# A helical minibinder at the cysteine loop of a TusA protein

A cysteine, set between a tyrosine and a proline, marks the loop at this binding site. The target is a sulfurtransferase of the TusA family from Poseidonia, and the binder was a 94-residue helical miniprotein. All structures and binding outcomes here were computed rather than measured in an experiment.

Target: MAEKKSEVKATHRLDVLGFYCPVPVVKTRQTLHKLTNGDVLEVLADDPETLHDMPLLLNRSQHQLLGIVNENGEIRFTIEVIK

Starting binder: SRLRRAFRRRFGGILGERLEEELDAFIDMLESPYDLLDELIRRMLLNIARRYPRELERYKDDLVRMIRRNLRSRRARRIFDKFMRDYEEVIRNQ

The predicted pose of the binder on its target:
């Protein structure tokens, strides 16, 4: 029962550091469209608006937000592609 | 898409690289076939307007006309029109 730390390994990575809303969310949507079921996308952003916008985008999709890690001004979203 | 091509044709090279990129992304969301939350669209445009107030004031009427003429989804058009009415009221009350 040891808690399993997330060991979900990303199959793809999207770097949107330095971009402001709406670019990070839109690039994420475009990337998710190109990926295949079972891919895991890691998005690296530093626009704090993404903390609100990314869940809004994903709640209207079948994709699953597996986690958000916000450290030192960098925000990492882990998304499972479900199609 | 028709709207993105019209945008690039009318405004390409005029707005500055970052604003052009942000508006191109906003337009991509407006043409999405998915159901969009009004809140997400409103947040996107408000954030752009906050960063580029002078550029949008200069080009707003032309940009709005171009978007309305080329926006094909009636739902997206209604969302955009509602936002533009609300946005004008917020700006006027400042």
């Amino acid at each position: 029962m040891a808690e399993k730390k997330s060991e979900v390994k990303a199959t793809h990575r999207l770097d949107v550091l330095g971009f402001y809303c709406p670019v990070p969310v839109v690039k994420t949507r475009q990337t998710l469209h190109k990926l295949t079921n079972g891919d895991v996308l890691e998005v690296l952003a530093d626009d704090p608006e993404t903390l609100h916008d990314m869940p809004l985008l994903l709640n209207r999709s079948q994709h699953q937000l597996l986690g958000i890690v916000n450290e030192n001004g960098e925000i990492r979203f882990t998304i499972e592609v479900i199609k | 898409s028709r709207l993105r091509r019209a945008f690039r044709r009318r405004f390409g090279g005029i707005l500055g690289e970052r604003l052009e990129e942000e508006l191109d992304a906003f337009i991509d969301m407006l043409e999405s076939p998915y159901d969009l939350l009004d809140e997400l669209i409103r947040r996107m445009l408000l954030n752009i307007a906050r960063r580029y107030p002078r550029e949008l004031e200069r080009y707003k009427d032309d940009l709005v006309r171009m978007i309305r003429r080329n926006l094909r989804s009636r739902r997206a058009r209604r969302i955009f029109d509602k936002f533009m009415r609300d946005y004008e009221e917020v700006i006027r009350n400042q």

On the target, C21 shared its loop with F19, Y20 and P22. One neighboring helix presented V23, V25, V26 and R29, and another presented E49, D53, L56, L57 and R60. The binder's second helix lay along the first of these, while its third reached from the cysteine loop across the other. Every mutation below was made in the binder, and each mutant was compared with the running best, initially the starting design.

## The cysteine loop and its flanks

Y34K/R51E was far less likely to bind, by the model, and could not be placed on the target with confidence. The binder's Y34 had rested against target R29, while its R51 had lain along target Y20 and hydrogen-bonded to the backbone of C21. Lysine may have been repelled by the arginine, and a glutamate side chain normally cannot donate a hydrogen bond. Either could have mattered.

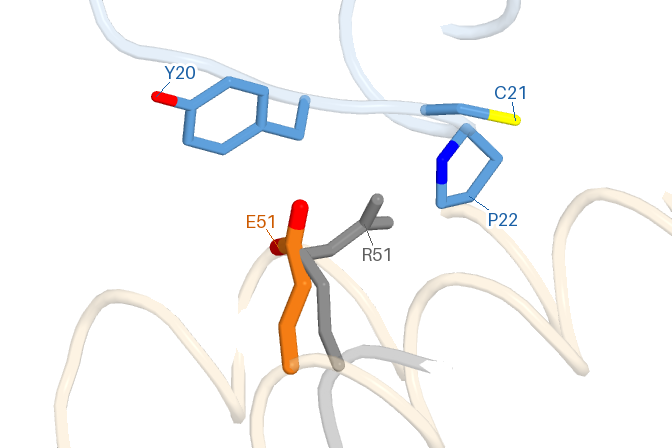
R51E near target Y20, C21 and P22, with the old side chain in gray, the new one in orange and target residues in blue. These views use one predicted model apiece and draw its polar contacts as dashes; the text follows the consensus of the predictions, so the two can differ.

F26V/I48P was predicted to be severely damaging, again with no reliable binding mode. The binder's I48 had covered target P22, which its F26 only grazed. Proline probably disrupted the third helix, although shrinking the phenylalanine could also have loosened the fold.

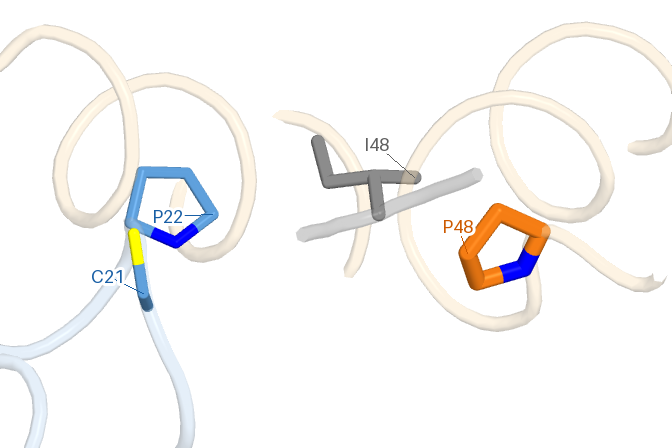
I48P beside target C21 and P22, with the mutant laid onto the earlier design's pose.

Predicted binding fell sharply with E21Y/L40N, whose position on the target was also uncertain. The binder's E21 had touched target F19, and its L40 had nestled among target D53, L56 and L57. Polar asparagine seemed a poor partner for those leucines, but its effect could not be separated from the tyrosine's. The starting design remained the running best.

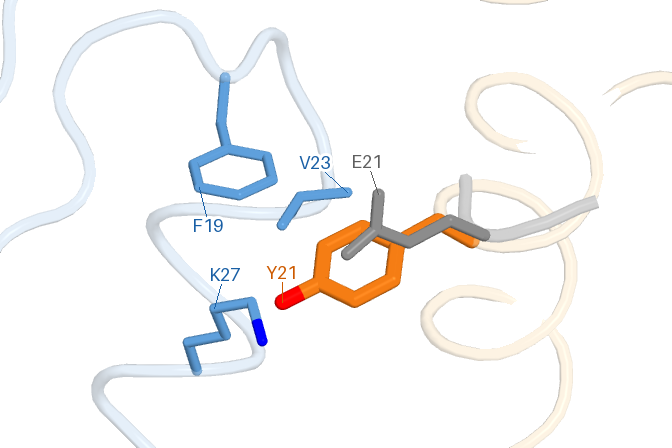
E21Y near target F19, V23 and K27, with the mutant superimposed on the earlier design's pose.

## The arginine edge and nearby helix contacts

D35E/L36V was computed to be favorable and became the running best. The binder's D35 had scarcely reached target R60, whereas glutamate, one methylene longer, formed a salt bridge with it. Binder L37 also gained contact with target N59. Neither residue at position 36 touched the target consistently, so the salt bridge was the likelier explanation, though it was not tested alone.

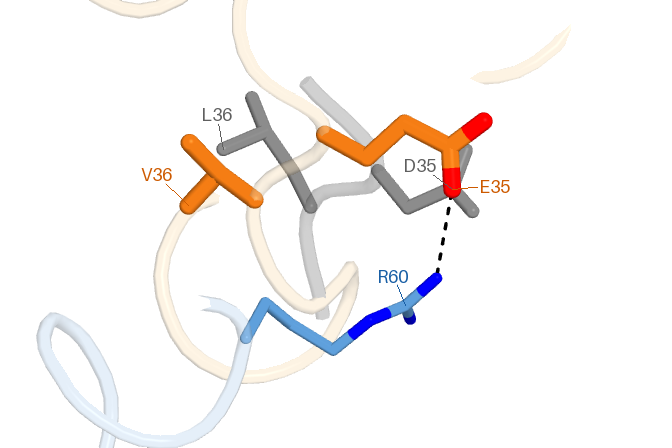
D35E and L36V, shown with target R60.

R4E/I48L left predicted binding essentially unchanged and was not kept. The binder's R4 had only brushed target Q30, and glutamate made no lasting contact. Leucine at position 48 met target P22 as isoleucine had, suggesting that either aliphatic shape would serve.

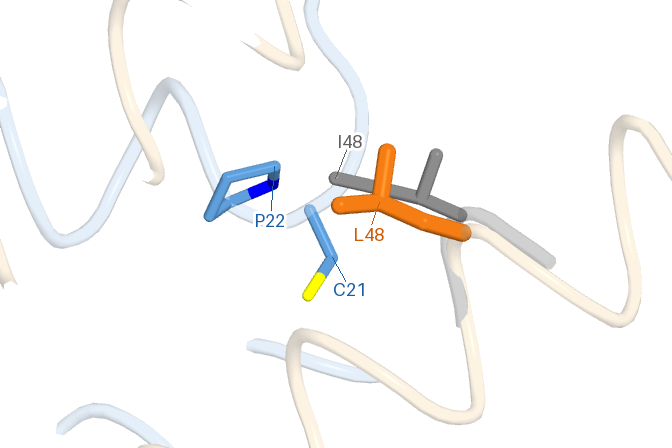
I48L next to target C21 and P22.

P33A/L37E outperformed the running best in silico and replaced it. In the binder's loop, E37 lay against target L56, N59 and R60 just as leucine had, but brought a negative charge near the arginine. Alanine at position 33 lost proline's faint contact with target R29, while binder E35 now formed a salt bridge to that residue. Better charge matching or a more relaxed helix end could account for the gain.

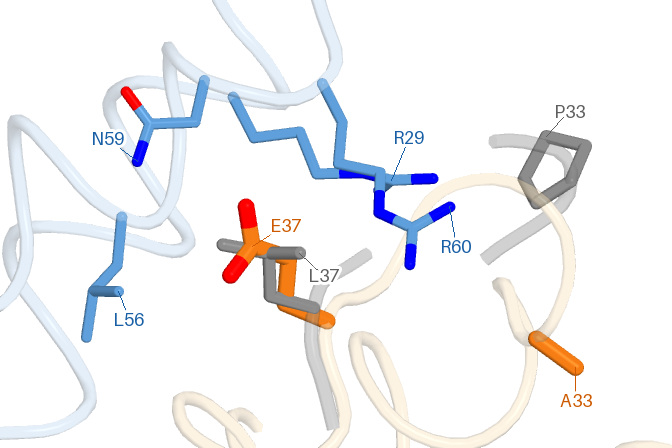
L37E and P33A with target R29, L56, N59 and R60.

M29T/E37L was computed to be strongly unfavorable and was dropped. The binder's M29 had lain across target V26 and R29, whereas threonine offered only a hydrogen bond to R29. The restored L37 made no stable contact. Binder D28 also lost touch with target V26, and binder S32 and E35 lost their bonds to R29, so the damage appeared to spread along the second helix.

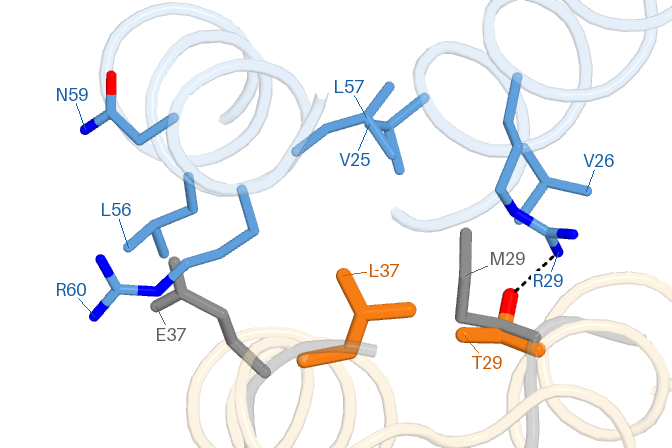
M29T and E37L with target V25, V26, R29, L56, L57, N59 and R60.

## Around the target's P22

Y34D/M44A was predicted to be tolerated, with no net gain, and was set aside. The binder's Y34 had by then no consistent target contact, and D34 made a backbone hydrogen bond to target R60. Alanine at position 44 still touched target P22, as methionine had. Contacts were lost between binder E22 and target P22, binder M29 and target R29, and binder N47 and target E49.

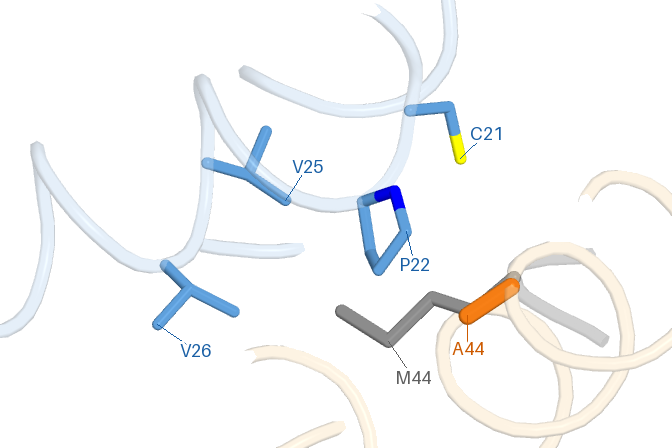
M44A, from the Y34D/M44A mutant, near target C21, P22, V25 and V26.

M44A alone improved predicted binding and was carried forward. Alanine kept the contact with target P22, while binder M29 shifted from target R29 toward that proline and binder E22 let go of it. The smaller side chain may have let the helices settle more comfortably around the ring. The comparison also implied that Y34D had canceled this benefit, despite its added hydrogen bond.

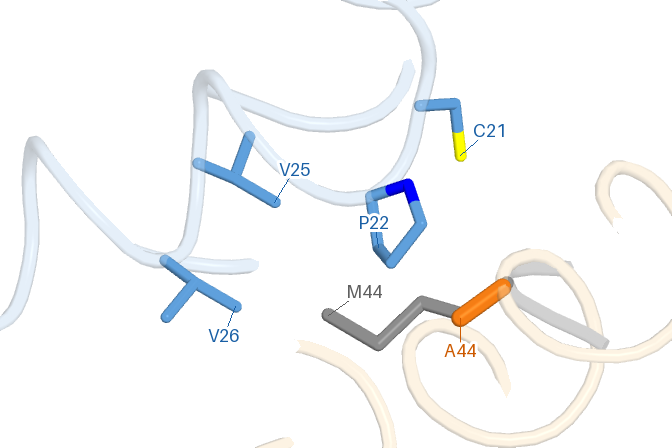
M44A as a single mutation, beside target C21, P22, V25 and V26.

E35D/A44M, which undid two earlier mutations, underperformed by a wide margin in silico. Aspartate kept the salt bridge to target R29 but lost the hydrogen bond that binder E35 was then making to target H33. With methionine back against target P22, binder M29 returned from the proline to R29, and binder D28 lost its salt bridge there. This fitted a preference for alanine at position 44, though both reversions may have contributed.

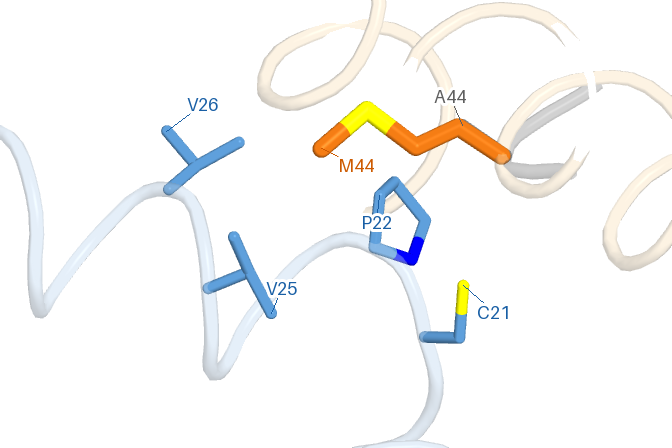
A44M facing target C21, P22, V25 and V26.

With E39M/R51H, predicted binding was greatly reduced. Methionine touched target L56 as the binder's E39 had, and histidine touched target Y20 as its R51 had. The only contact lost was between binder N47 and target E49. The contacts did little to explain so large a drop.

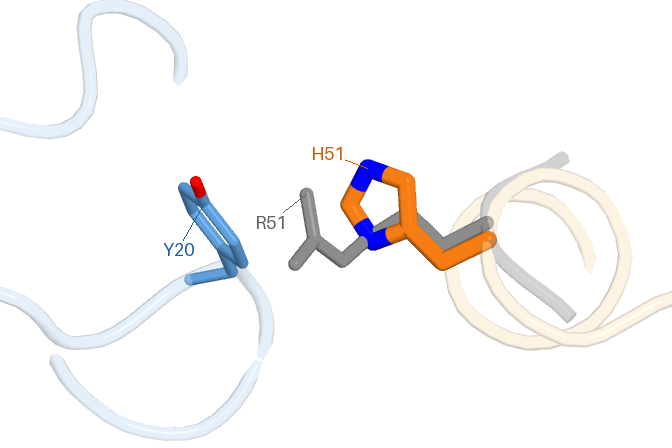
R51H alongside target Y20.

E22M/N47E was about as likely to bind as the running best, by the model, and was not adopted. Binder position 22 traded contact with target V23 for Y20, and binder L40 gained target V25. Glutamate at position 47 still touched target C21, but placed its charge close to the acidic E49, which asparagine had contacted without that penalty. Gains and repulsion may have balanced.

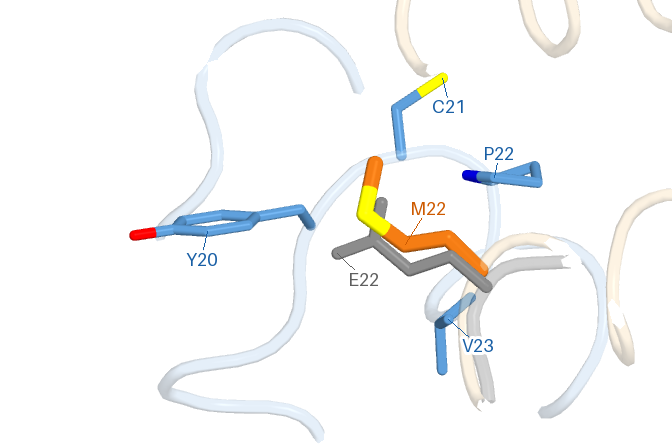
E22M near target Y20, C21, P22 and V23.

## The nonpolar patch and its polar rim

E21Y/L40I was predicted to be highly damaging. Tyrosine kept the binder's contact with target F19, added V23 and hydrogen-bonded to K27. Isoleucine, however, retained target D53 and L56 without reaching L57, and binder A25, E39 and R43 lost target P22, L56 and H52, respectively. Branching close to the backbone may have spoiled the fit at position 40. Yet E21Y had also accompanied L40N, so it remained a suspect despite its extra contacts.

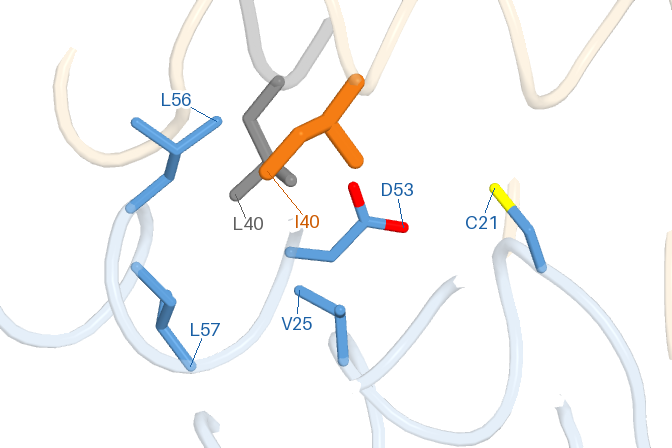
L40I among target C21, V25, D53, L56 and L57.

D28E made no appreciable difference to predicted binding and was left behind. The longer binder side chain stayed against target V26 but exchanged the salt bridge to R29 for contact and a hydrogen bond with Q30. Binder E35 lost its hydrogen bond to target H33. The exchange was apparently an even one.

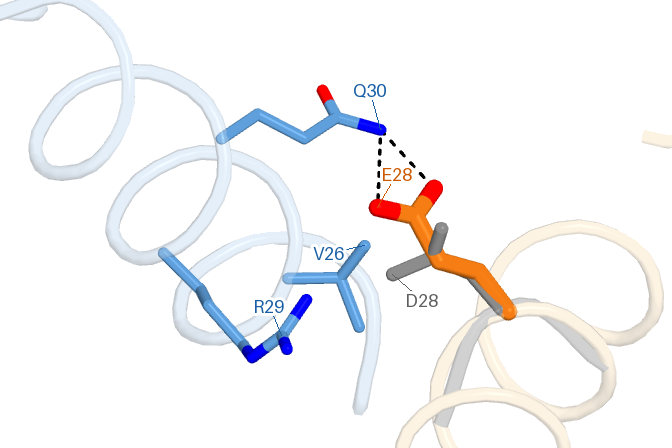
D28E with target V26, R29 and Q30.

By the model, E37Q/L40R was much less likely to bind, and no dependable complex emerged. Glutamine removed the binder's negative charge beside target R60, while arginine put a long, charged side chain where leucine had met target L56 and L57. Both were plausible causes, and the nearby target D53 evidently offered too little compensation.

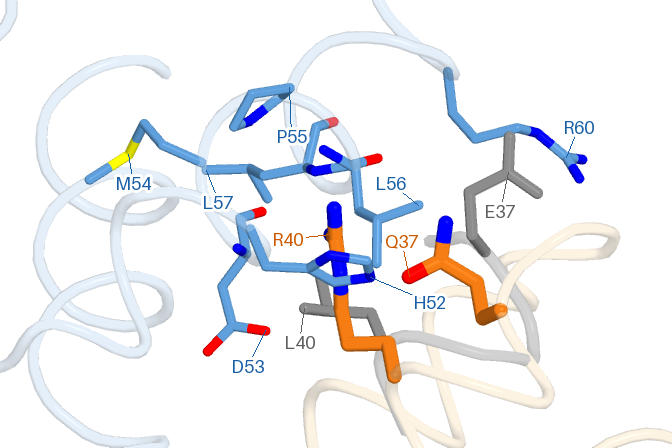
L40R and E37Q, overlaid on the earlier design's pose, with target H52, D53, M54, P55, L56, L57 and R60.

N47S/E57Q was computed to be neutral and was not retained. Serine kept the binder's contact with target C21 but, being shorter, no longer reached E49. Binder position 57 stayed clear of the target in both forms. As with N47E, position 47 seemed permissive.

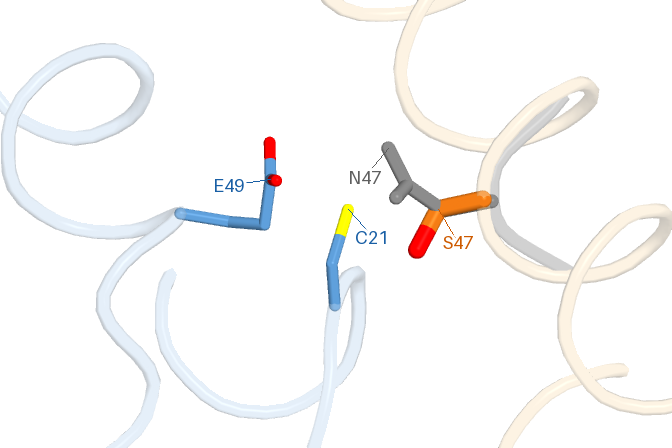
N47S beside target C21 and E49.

M29Y alone sharply reduced predicted binding. Tyrosine touched target P22 and V26 just as methionine had, while binder D28 gained a hydrogen bond to target Q30 and binder N47 lost target E49. These small shifts hardly explained the outcome. The rigid ring may simply have been too bulky for the space.

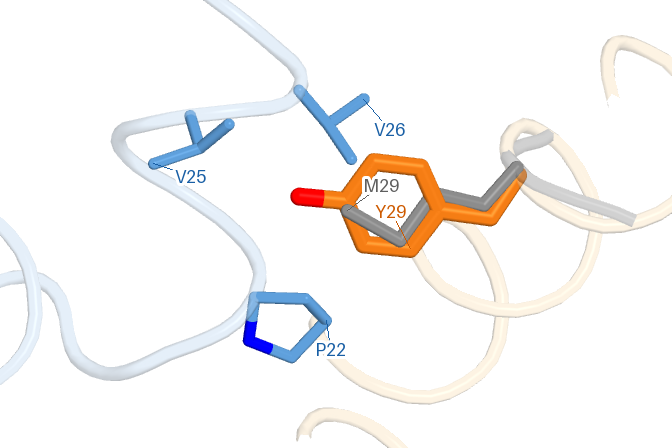
M29Y against target P22, V25 and V26.

D28E/M29L was predicted to be advantageous and became the running best. Leucine gave up methionine's contact with target P22 but kept V26. Binder E28 touched V26 too, and now both hydrogen-bonded to target Q30 and held the salt bridge to R29. Binder E21 gained target V23 and binder L40 gained V25, although E35 lost target H33. Because D28E alone had been neutral, leucine appeared to make the difference, either by itself or by helping to position the glutamate.

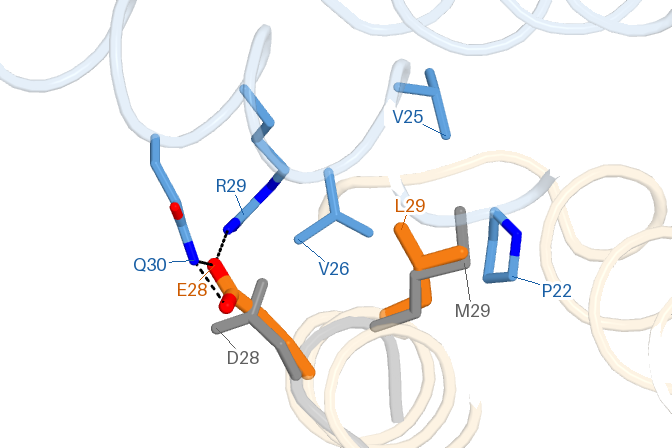
D28E and M29L with target P22, V25, V26, R29 and Q30.

## The whole interface

The best design overall carried D28E/M29L/P33A/D35E/L36V/L37E/M44A. It was far more likely to bind than the starting design, by the model, and its interface was predicted with confidence.

Final binder: SRLRRAFRRRFGGILGERLEEELDAFIELLESAYEVEDELIRRALLNIARRYPRELERYKDDLVRMIRRNLRSRRARRIFDKFMRDYEEVIRNQ

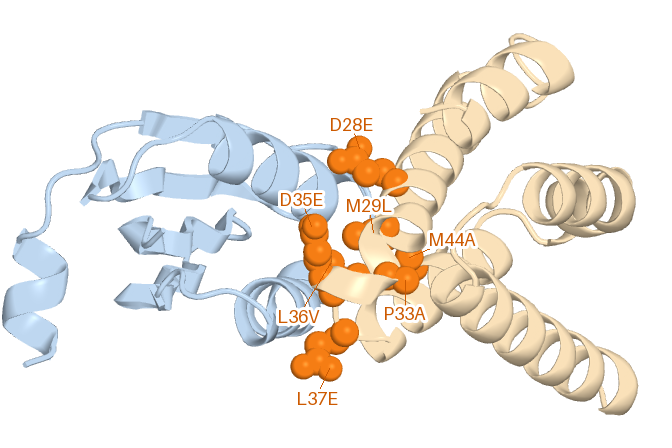
The final complex, with the target in pale blue, the binder in pale orange and side chains that differ from the start as orange spheres.

The predictions favored a closely fitted nonpolar center. Target P22, V23 and V26 were met by binder A25, L29, A44 and I48, with alanine preferred to methionine at position 44 and leucine an acceptable alternative at 48. Binder L40 covered target V25, L56 and L57. Every mutant that replaced it fared much worse in silico, though each carried a second mutation.

Around this center, the predictions favored complementary charge: binder glutamates at 28 and 35 for target R29, and at 37 beside target N59 and R60. Binder R43, never varied, paired with target E49 and D53, and R50 also bridged to E49. Binder R51 lay along target Y20 and bonded to the backbone of C21, and neither mutant lacking it did well.

The clearest thing to avoid was tyrosine at binder position 29. On the weaker evidence of paired mutations, the predictions also argued against threonine there, proline within the third helix, tyrosine at 21, loss of the negative charge at 37, and polar or beta-branched side chains at 40.